# Reading a minibinder's interface with a proteasome subunit, swap by swap

Our target was a proteasome alpha-type subunits domain-containing protein from Nosematidae: MSSNTFSEEGRLLQTEYAIKNVAKGGTIIGLVCTDGIILLGINKTELVDENEKIYKINPNVYISVCGLFGDAMLLKKYGQIKAQEFLEEFDYDCNIDRICQYISEKKQFFTQCNNTRPFGISFLYAGHVKNNYKLCSTDPSGTLNEWKGVCFGENEDGINNGLKNDLPDEDLDLEKGTLELFKILSKLTECNSKDYKKYEILHYKINGTRFLSFDEIEKILQKVEEEKFKK

Our starting design was this 85-residue minibinder: SSSADRDAEEALLFAMLAAVDAEDLDEVYALFEEAAGSNMSPPMAAAVEEIKRLLDLAERGEISFRELFRQFTFSDPFDAFLRRH

This is the structural model for those sequences.
């Protein structure tokens, strides 16, 4: 048996398993709106004292993570270090394209080396290039994609179908987009306004990026419940 | 040291951290032996030493394995290891 043929087939199977395992992870959603990008994550527990799904890499780039928590933390730190090294060398903060390249190349390396396994993590990246909002992803293989809207993790097939078919035909700003995401979720999962603490929501905006408060999330969930009840 | 040598050390260190995260002690100790059998760079040796120190605390029950993972990822040895020079 040649080592090249056997090793390559084994690496391909490991990568396919990692991709399948990401689909079992906690849900993450990204959506590009007219005035920013929504990153939404669903945590398994109600009581979250720290972010578990959404992290800052540098002033220009935020990510959401789906899959193995340990892998996510390693790659997040790696990205932060590379972003800082770029800043130190060039005196400006690198953009989403560079961050995606760093992480993609690291993931690809881990699919190729003996004695390694693929990272069991997908990242969504929110950023901008020349004032154009950009939403990207890397999967466990390091494959890079750009999206208008996408979901990874639990219920991804149904949510991605909703993103394609159930959004209104009008432009969505961050506020309307967030409401529409919860409408899609409410068709596929139990969206109870009392579960507001399991959500992490970031509104990515040039010079205005912020996390939504639990009070804001609760009010949005109540609005979705009210609309569902009246119909 | 070459780019390939640095990449190999990174792969080994990340495998150790993945084994710690999984609480797979047999794998952690096997990976320690693999590292000891190699000619480790000073940053790699420092990083492995820090993992061993934190693992000893975790095995004594002074910290959890999740806390071990968190403390290492914020540690100076890990930061120095990740920085290229």
């Amino acid at each position: 048996m040649s080592s090249n043929t056997f090793s390559e087939e084994g690496r391909l199977l490991q990568t396919e398993y990692a991709i399948k395992n990401v689909a079992k992870g906690g849900t993450i959603i990204g959506l590009v709106c007219t005035d920013g990008i929504i990153l939404l994550g669903i945590n398994k527990t109600e009581l979250v004292d720290e972010n578990e799904k959404i992290y800052k890499i540098n002033p220009n780039v935020y990510i959401s993570v789906c899959g193995l928590f340990g892998d996510a933390m390693l790659l997040k730190k790696y990205g932060q270090i590379k972003a800082q090294e770029f800043l130190e060398e060039f005196d400006y903060d690198c953009n989403i394209d560079r961050i995606c390249q760093y992480i993609s190349e690291k993931k690809q390396f881990f699919t190729q080396c003996n004695n390694t396994r693929p990272f069991g993590i997908s990242f969504l990246y929110a950023g901008h290039v020349k004032n154009n909002y950009k939403l990207c992803s890397t999967d466990p293989s390091g494959t890079l994609n750009e999206w208008k809207g996408v979901c990874f993790g639990e219920n991804e097939d149904g949510i991605n179908n909703g993103l394609k078919n159930d959004l209104p035909d009008e432009d969505l700003d961050l506020e309307k987009g967030t409401l529409e995401l919860f409408k899609i979720l409410s068709k596929l999962t139990e969206c109870n306004s009392k579960d507001y603490k399991k959500y992490e929501i970031l509104h990515y905006k040039i010079n205005g990026t912020r996390f939504l408060s639990f009070d804001e999330i609760e009010k949005i969930l109540q609005k979705v419940e009210e609309e569902k009840f009246k119909k | 040291s070459s780019s390939a040598d640095r990449d190999a050390e990174e792969a080994l260190l990340f495998a150790m951290l993945a084994a710690v995260d999984a609480e797979d002690l047999d794998e952690v100790y096997a990976l320690f032996e693999e590292a000891a059998g190699s000619n480790m760079s000073p940053p790699m040796a420092a990083a492995v030493e820090e993992i061993k120190r934190l693992l000893d605390l975790a095995e004594r029950g002074e910290i959890s394995f999740r806390e071990l993972f968190r403390q290492f990822t914020f540690s100076d040895p890990f930061d120095a290891f990740l920085r290229r020079h």

The site was largely helical. On the target, G70, L74, F109, F110 and F119 formed a mostly nonpolar surface, with K106 at one edge and K77, Y78, I81 and E88 running along a helix. Binder helix 1 lay across the nonpolar surface, helix 4 sat by target F69 and G70, and helix 5 followed the stretch from target L74 to E88.

Nothing was tested at the bench: the structures and all effects on binding were a model's predictions. Each step made one swap in the incumbent, the best design so far, and was compared with it.

## 1. A4D

We began with A4D, which scored level with the starting design and was not kept. Neither alanine nor aspartate, early in helix 1, held a lasting contact with the target, so the added charge probably had little to act on.

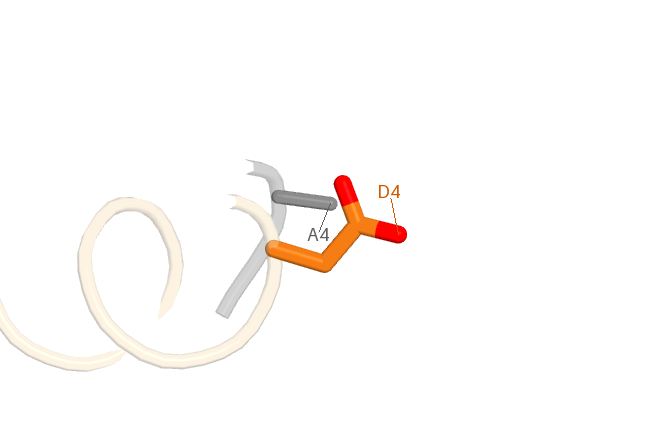
A4D is shown with the old side chain gray and the new one orange, with no target residue near enough to be drawn in blue. In every panel, a dashed line is a polar contact in that particular model; only those that persist from model to model count as bonds in the text.

## 2. D7S

D7S also scored about even, and the aspartate stayed. Both side chains rested against target F109 from helix 1, suggesting that this contact did not need a negative charge.

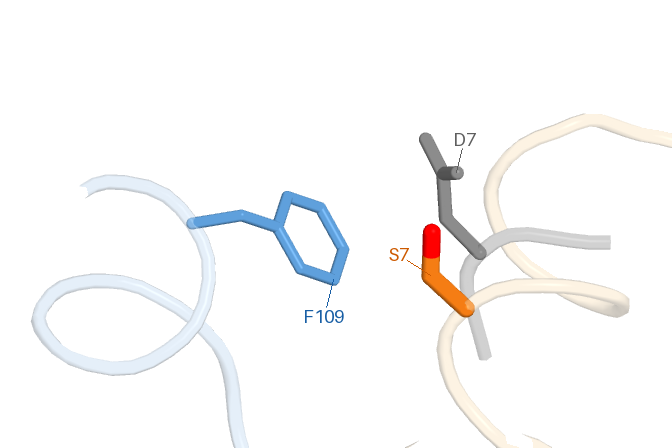
D7S is shown beside target F109.

## 3. A11I

A11I scored above the incumbent and replaced it. The alanine, in helix 1, had only grazed target F109, F110 and T116, whereas isoleucine settled against F109 and T116. Elsewhere, binder E10 gained contact with target F110, and binder D79 with target I81. The larger hydrophobic side chain probably filled space that a methyl group had left open.

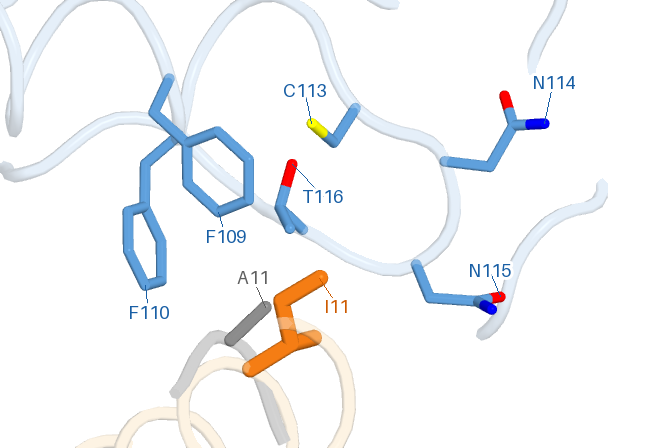
A11I is shown among target residues including F109, F110 and T116.

## 4. T73Y

Over in helix 4, T73Y scored below the incumbent and was dropped. Tyrosine kept threonine's contact with target M73 and the backbone hydrogen bond to target K77, adding packing against K76 and K77 and a hydrogen bond to K76.

Although binder I11 also picked up target F110, binder E10, R66 and D79 lost their packing against target F110, F69 and I81, respectively. Accommodating the big ring may have cost more across the interface than it earned locally.

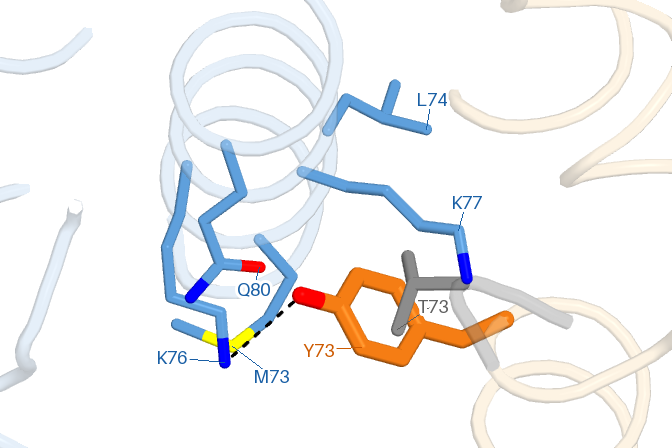
T73Y is shown with target M73, L74, K76, K77 and Q80.

## 5. F14L

F14L scored below the incumbent, so phenylalanine remained. From helix 1, both residues reached target L74, F110 and F119, but leucine perhaps filled this hydrophobic patch less well than a flat ring. Contacts in helix 5 shifted too: among other changes, binder L82 left target Y78, and binder R83 lost its salt bridge to target E88.

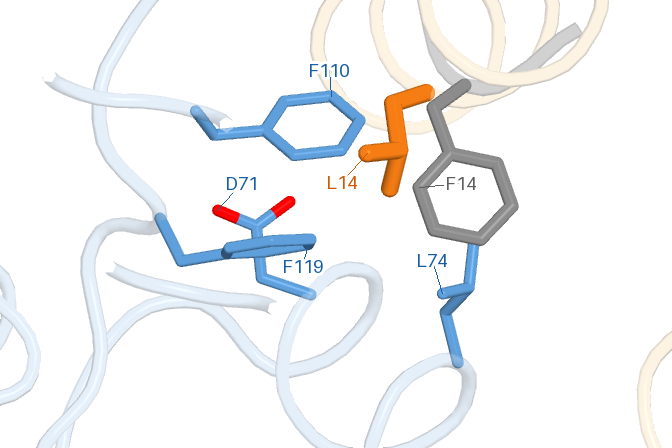
F14L is shown with target D71, L74, F110 and F119.

## 6. F14D

At the same position, F14D scored far below the incumbent and was discarded. The binder could not be placed reliably, leaving no new contacts to read. A likely cause was the cost of stripping water from a carboxylate to bury it against target L74, F110 and F119.

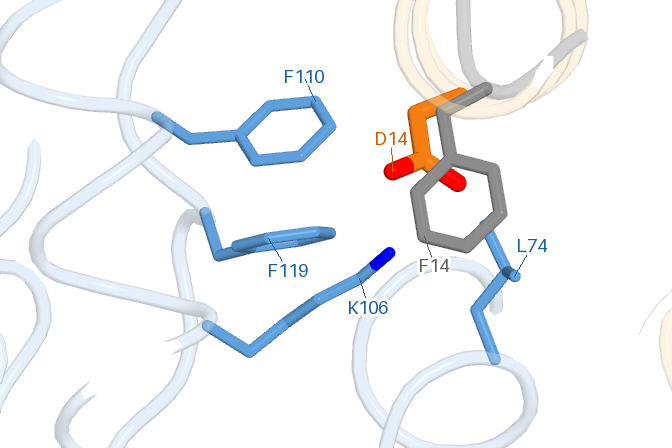
F14D is shown with target L74, K106, F110 and F119.

## 7. D7V

D7V scored far below the incumbent and went no further. Aspartate had leaned on target F109, but with valine no dependable binding arrangement emerged, so contacts could not explain the drop. Since serine had been tolerated, this position may have preferred a small polar residue, even beside an aromatic ring.

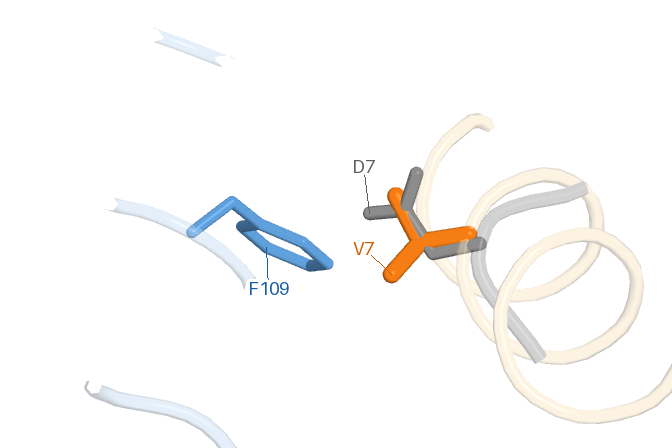
D7V is shown next to target F109.

## 8. F69I

F69I scored far above the incumbent and was carried forward with A11I. Note that both chains had an F69. The binder's, in helix 4, had been touching only target G70, while isoleucine met target F69, G70 and M73. In helix 5, binder D79 moved its packing from target I81 to K77, and binder R83 gained contact with I81.

Glycine has no side chain, so a neighbouring helix can come close at target G70. A smaller, aliphatic residue plausibly suited that approach better than a rigid ring.

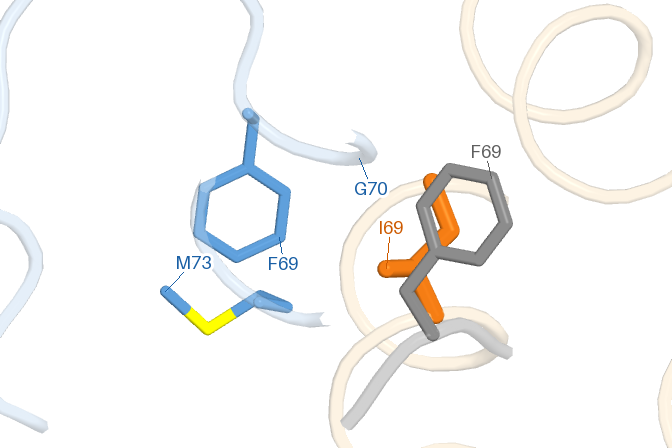
The binder's F69I is shown with target F69, G70 and M73.

## 9. I69V

I69V scored on a par with the new incumbent, which kept its isoleucine. Valine, one carbon smaller, held on to target F69 and M73 but let go of G70. That particular contact was apparently dispensable.

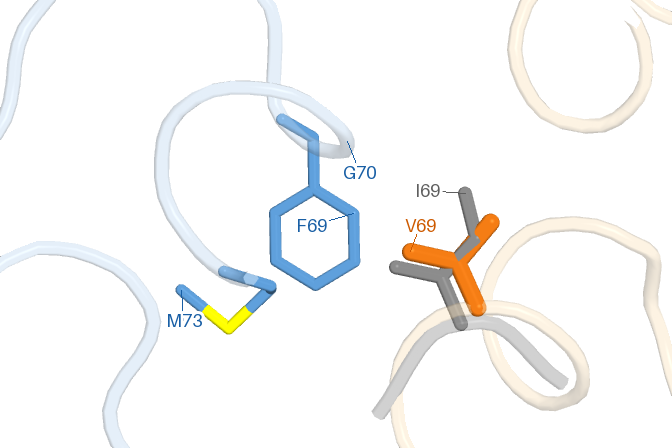
I69V is shown facing target F69, G70 and M73.

## 10. F14W

Back in helix 1, F14W scored far below the incumbent and was rejected. Tryptophan retained target L74, F110 and F119, reached D71, R117 and P118 as well, and hydrogen-bonded to D71. Meanwhile, binder L17 lost target L74. The double ring was probably too bulky to let the helix sit properly, however many residues it touched.

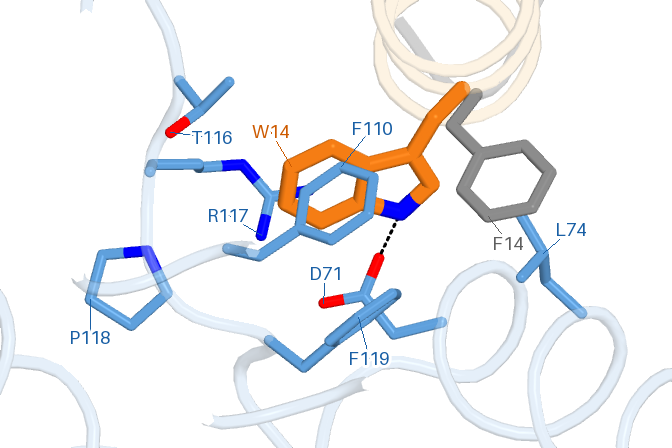
F14W is shown among target residues including D71, L74, F110, R117, P118 and F119.

## 11. R83Y

With R83Y, the design scored below the incumbent, and arginine was retained. In helix 5, arginine had lain against target I81 and formed a salt bridge with E88. Tyrosine touched target I81 and E85, the bridge disappeared, and binder D79 stopped packing against target K77. A flexible, positive side chain may have suited this acidic end of the site better than a neutral ring.

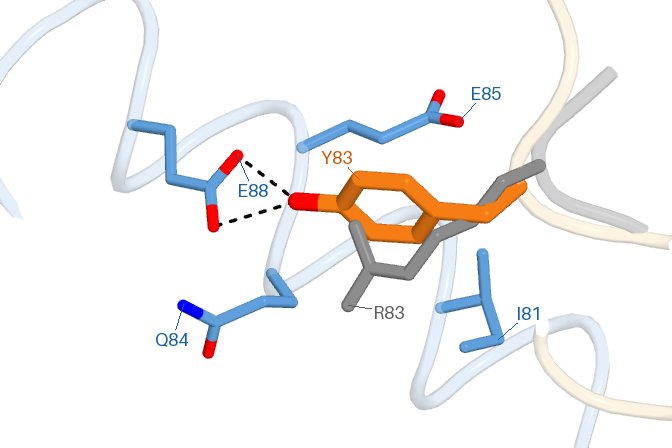
R83Y is shown with target I81, Q84, E85 and E88.

## 12. L17V

L17V scored above the incumbent and joined A11I + F69I. Leucine, in helix 1, had contacted target L74 alone; valine kept L74 and added G70. That a shorter side chain reached more of the target suggested that trimming it allowed a snugger fit beside the glycine.

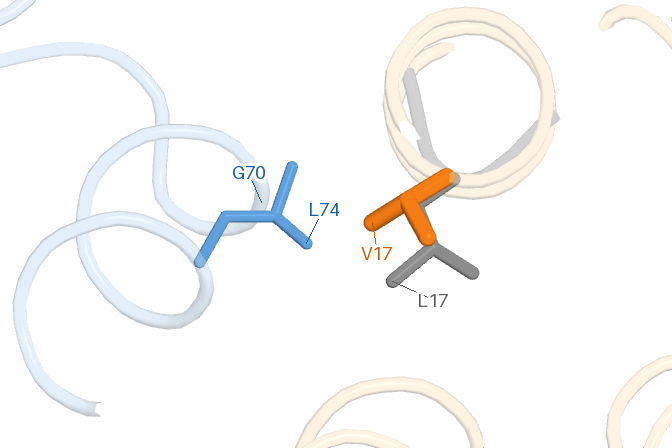
L17V is shown against target G70 and L74.

## 13. I69L

I69L scored about the same as the incumbent, so isoleucine stayed. Leucine touched only target F69, giving up G70 and M73 at no evident cost. With three aliphatic residues performing alike, the large gain in step 8 probably owed more to removing the binder's ring than to the number of new contacts.

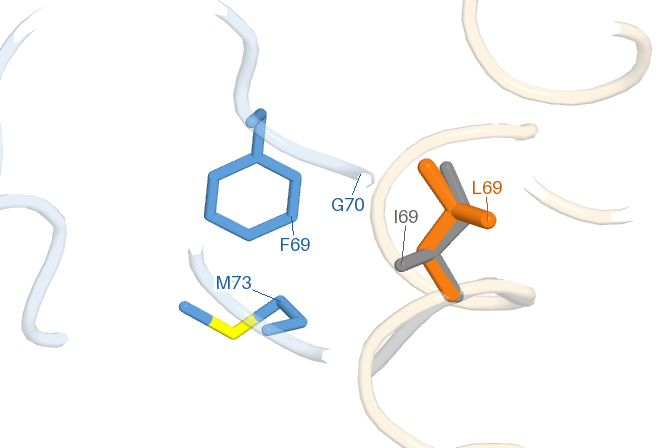
I69L is shown near target F69, G70 and M73.

## 14. F14Y

F14Y scored level with the incumbent and was not adopted. Tyrosine met target L74, F110 and F119, just as phenylalanine had. Taken with leucine, aspartate and tryptophan, this pointed to a patch suited to a single aromatic ring, with room for a hydroxyl.

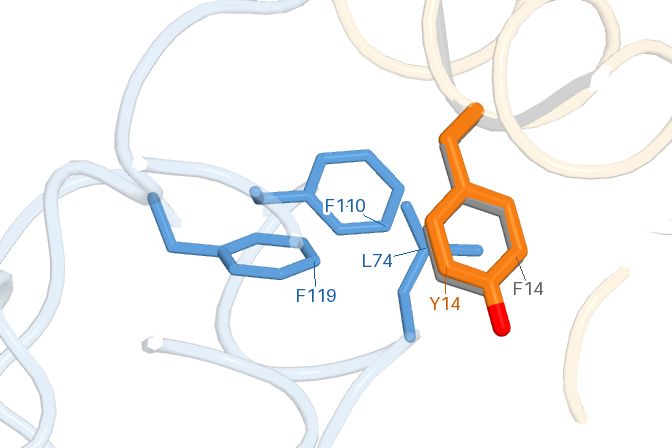
F14Y is shown with target L74, F110 and F119.

## 15. L82M

In helix 5, L82M scored roughly even, leaving the incumbent in place. Methionine kept target Y78 and I81 but lost K77. Binder E10, T73 and R83 also lost packing against target K106, L74 and I81, respectively. The contacts did not explain why these losses mattered so little, though a similarly sized hydrophobic residue may have sufficed.

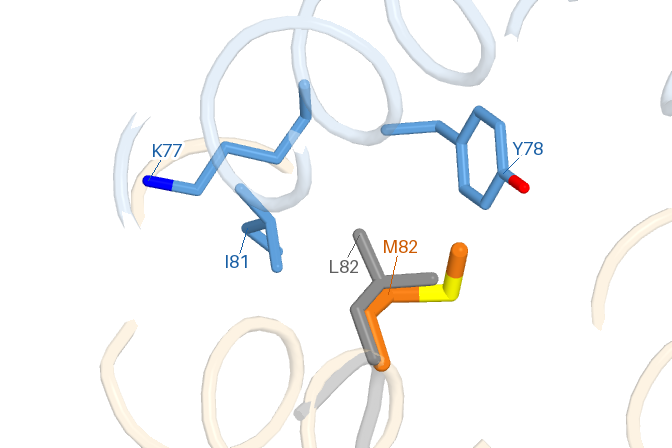
L82M is shown alongside target K77, Y78 and I81.

## 16. R83K

R83K scored neither clearly above nor below the incumbent, and arginine stayed. Lysine preserved the contact with target I81 without the salt bridge to E88. Losing that bridge was therefore unlikely to be the whole reason for tyrosine's result; flexibility or overall positive charge may have counted for more.

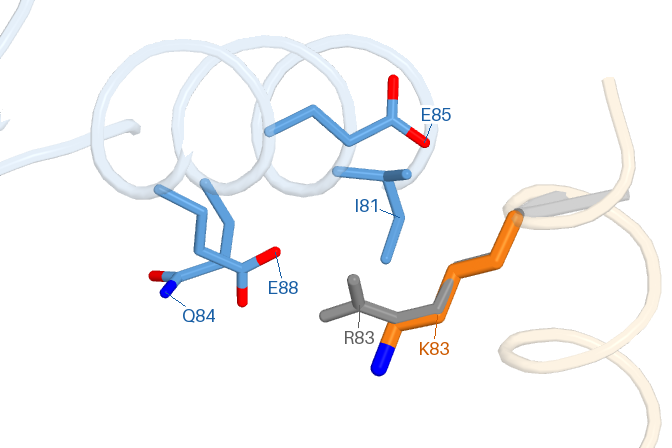
R83K is shown beside target I81, Q84, E85 and E88.

## The final design and what the target wanted

The best design carried A11I + L17V + F69I and scored far above the start, with a confidently predicted interface. Its sequence was: SSSADRDAEEILLFAMVAAVDAEDLDEVYALFEEAAGSNMSPPMAAAVEEIKRLLDLAERGEISFRELIRQFTFSDPFDAFLRRH

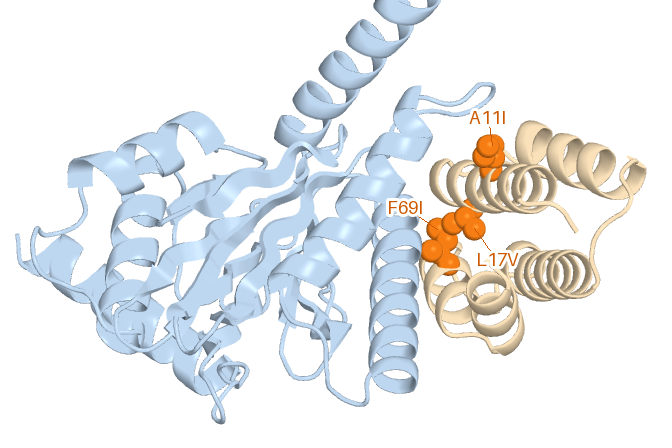
The whole final complex is shown with the target pale blue, the binder pale orange and the side chains that differ from the start as orange spheres.

So what did the predictions favor? At the centre, they favored hydrophobic side chains sized to their places. That meant phenylalanine or tyrosine at binder position 14, against target L74, F110 and F119, and isoleucine over alanine at 11, against target F109, F110 and T116. Near target G70 they favored less bulk: valine at binder position 17, and isoleucine, valine or leucine at 69.

Toward the edges, they accepted aspartate or serine at binder position 7, leucine or methionine at 82, and arginine or lysine at 83. The final model also had salt bridges from binder E10 to target K106, binder R66 and R70 to target E52, and binder D79 to target K77. Binder D21 hydrogen-bonded to the target backbone at F69 and G70, and binder F78 lay against target L74 and K77. No swap tested those residues.

The predictions argued strongly against aspartate or tryptophan at binder position 14, valine at 7 and phenylalanine at 69, and more moderately against leucine at 14 and tyrosine at 73 or 83. On this target, side-chain size and character appeared to be better guides to predicted binding than the number of contacts.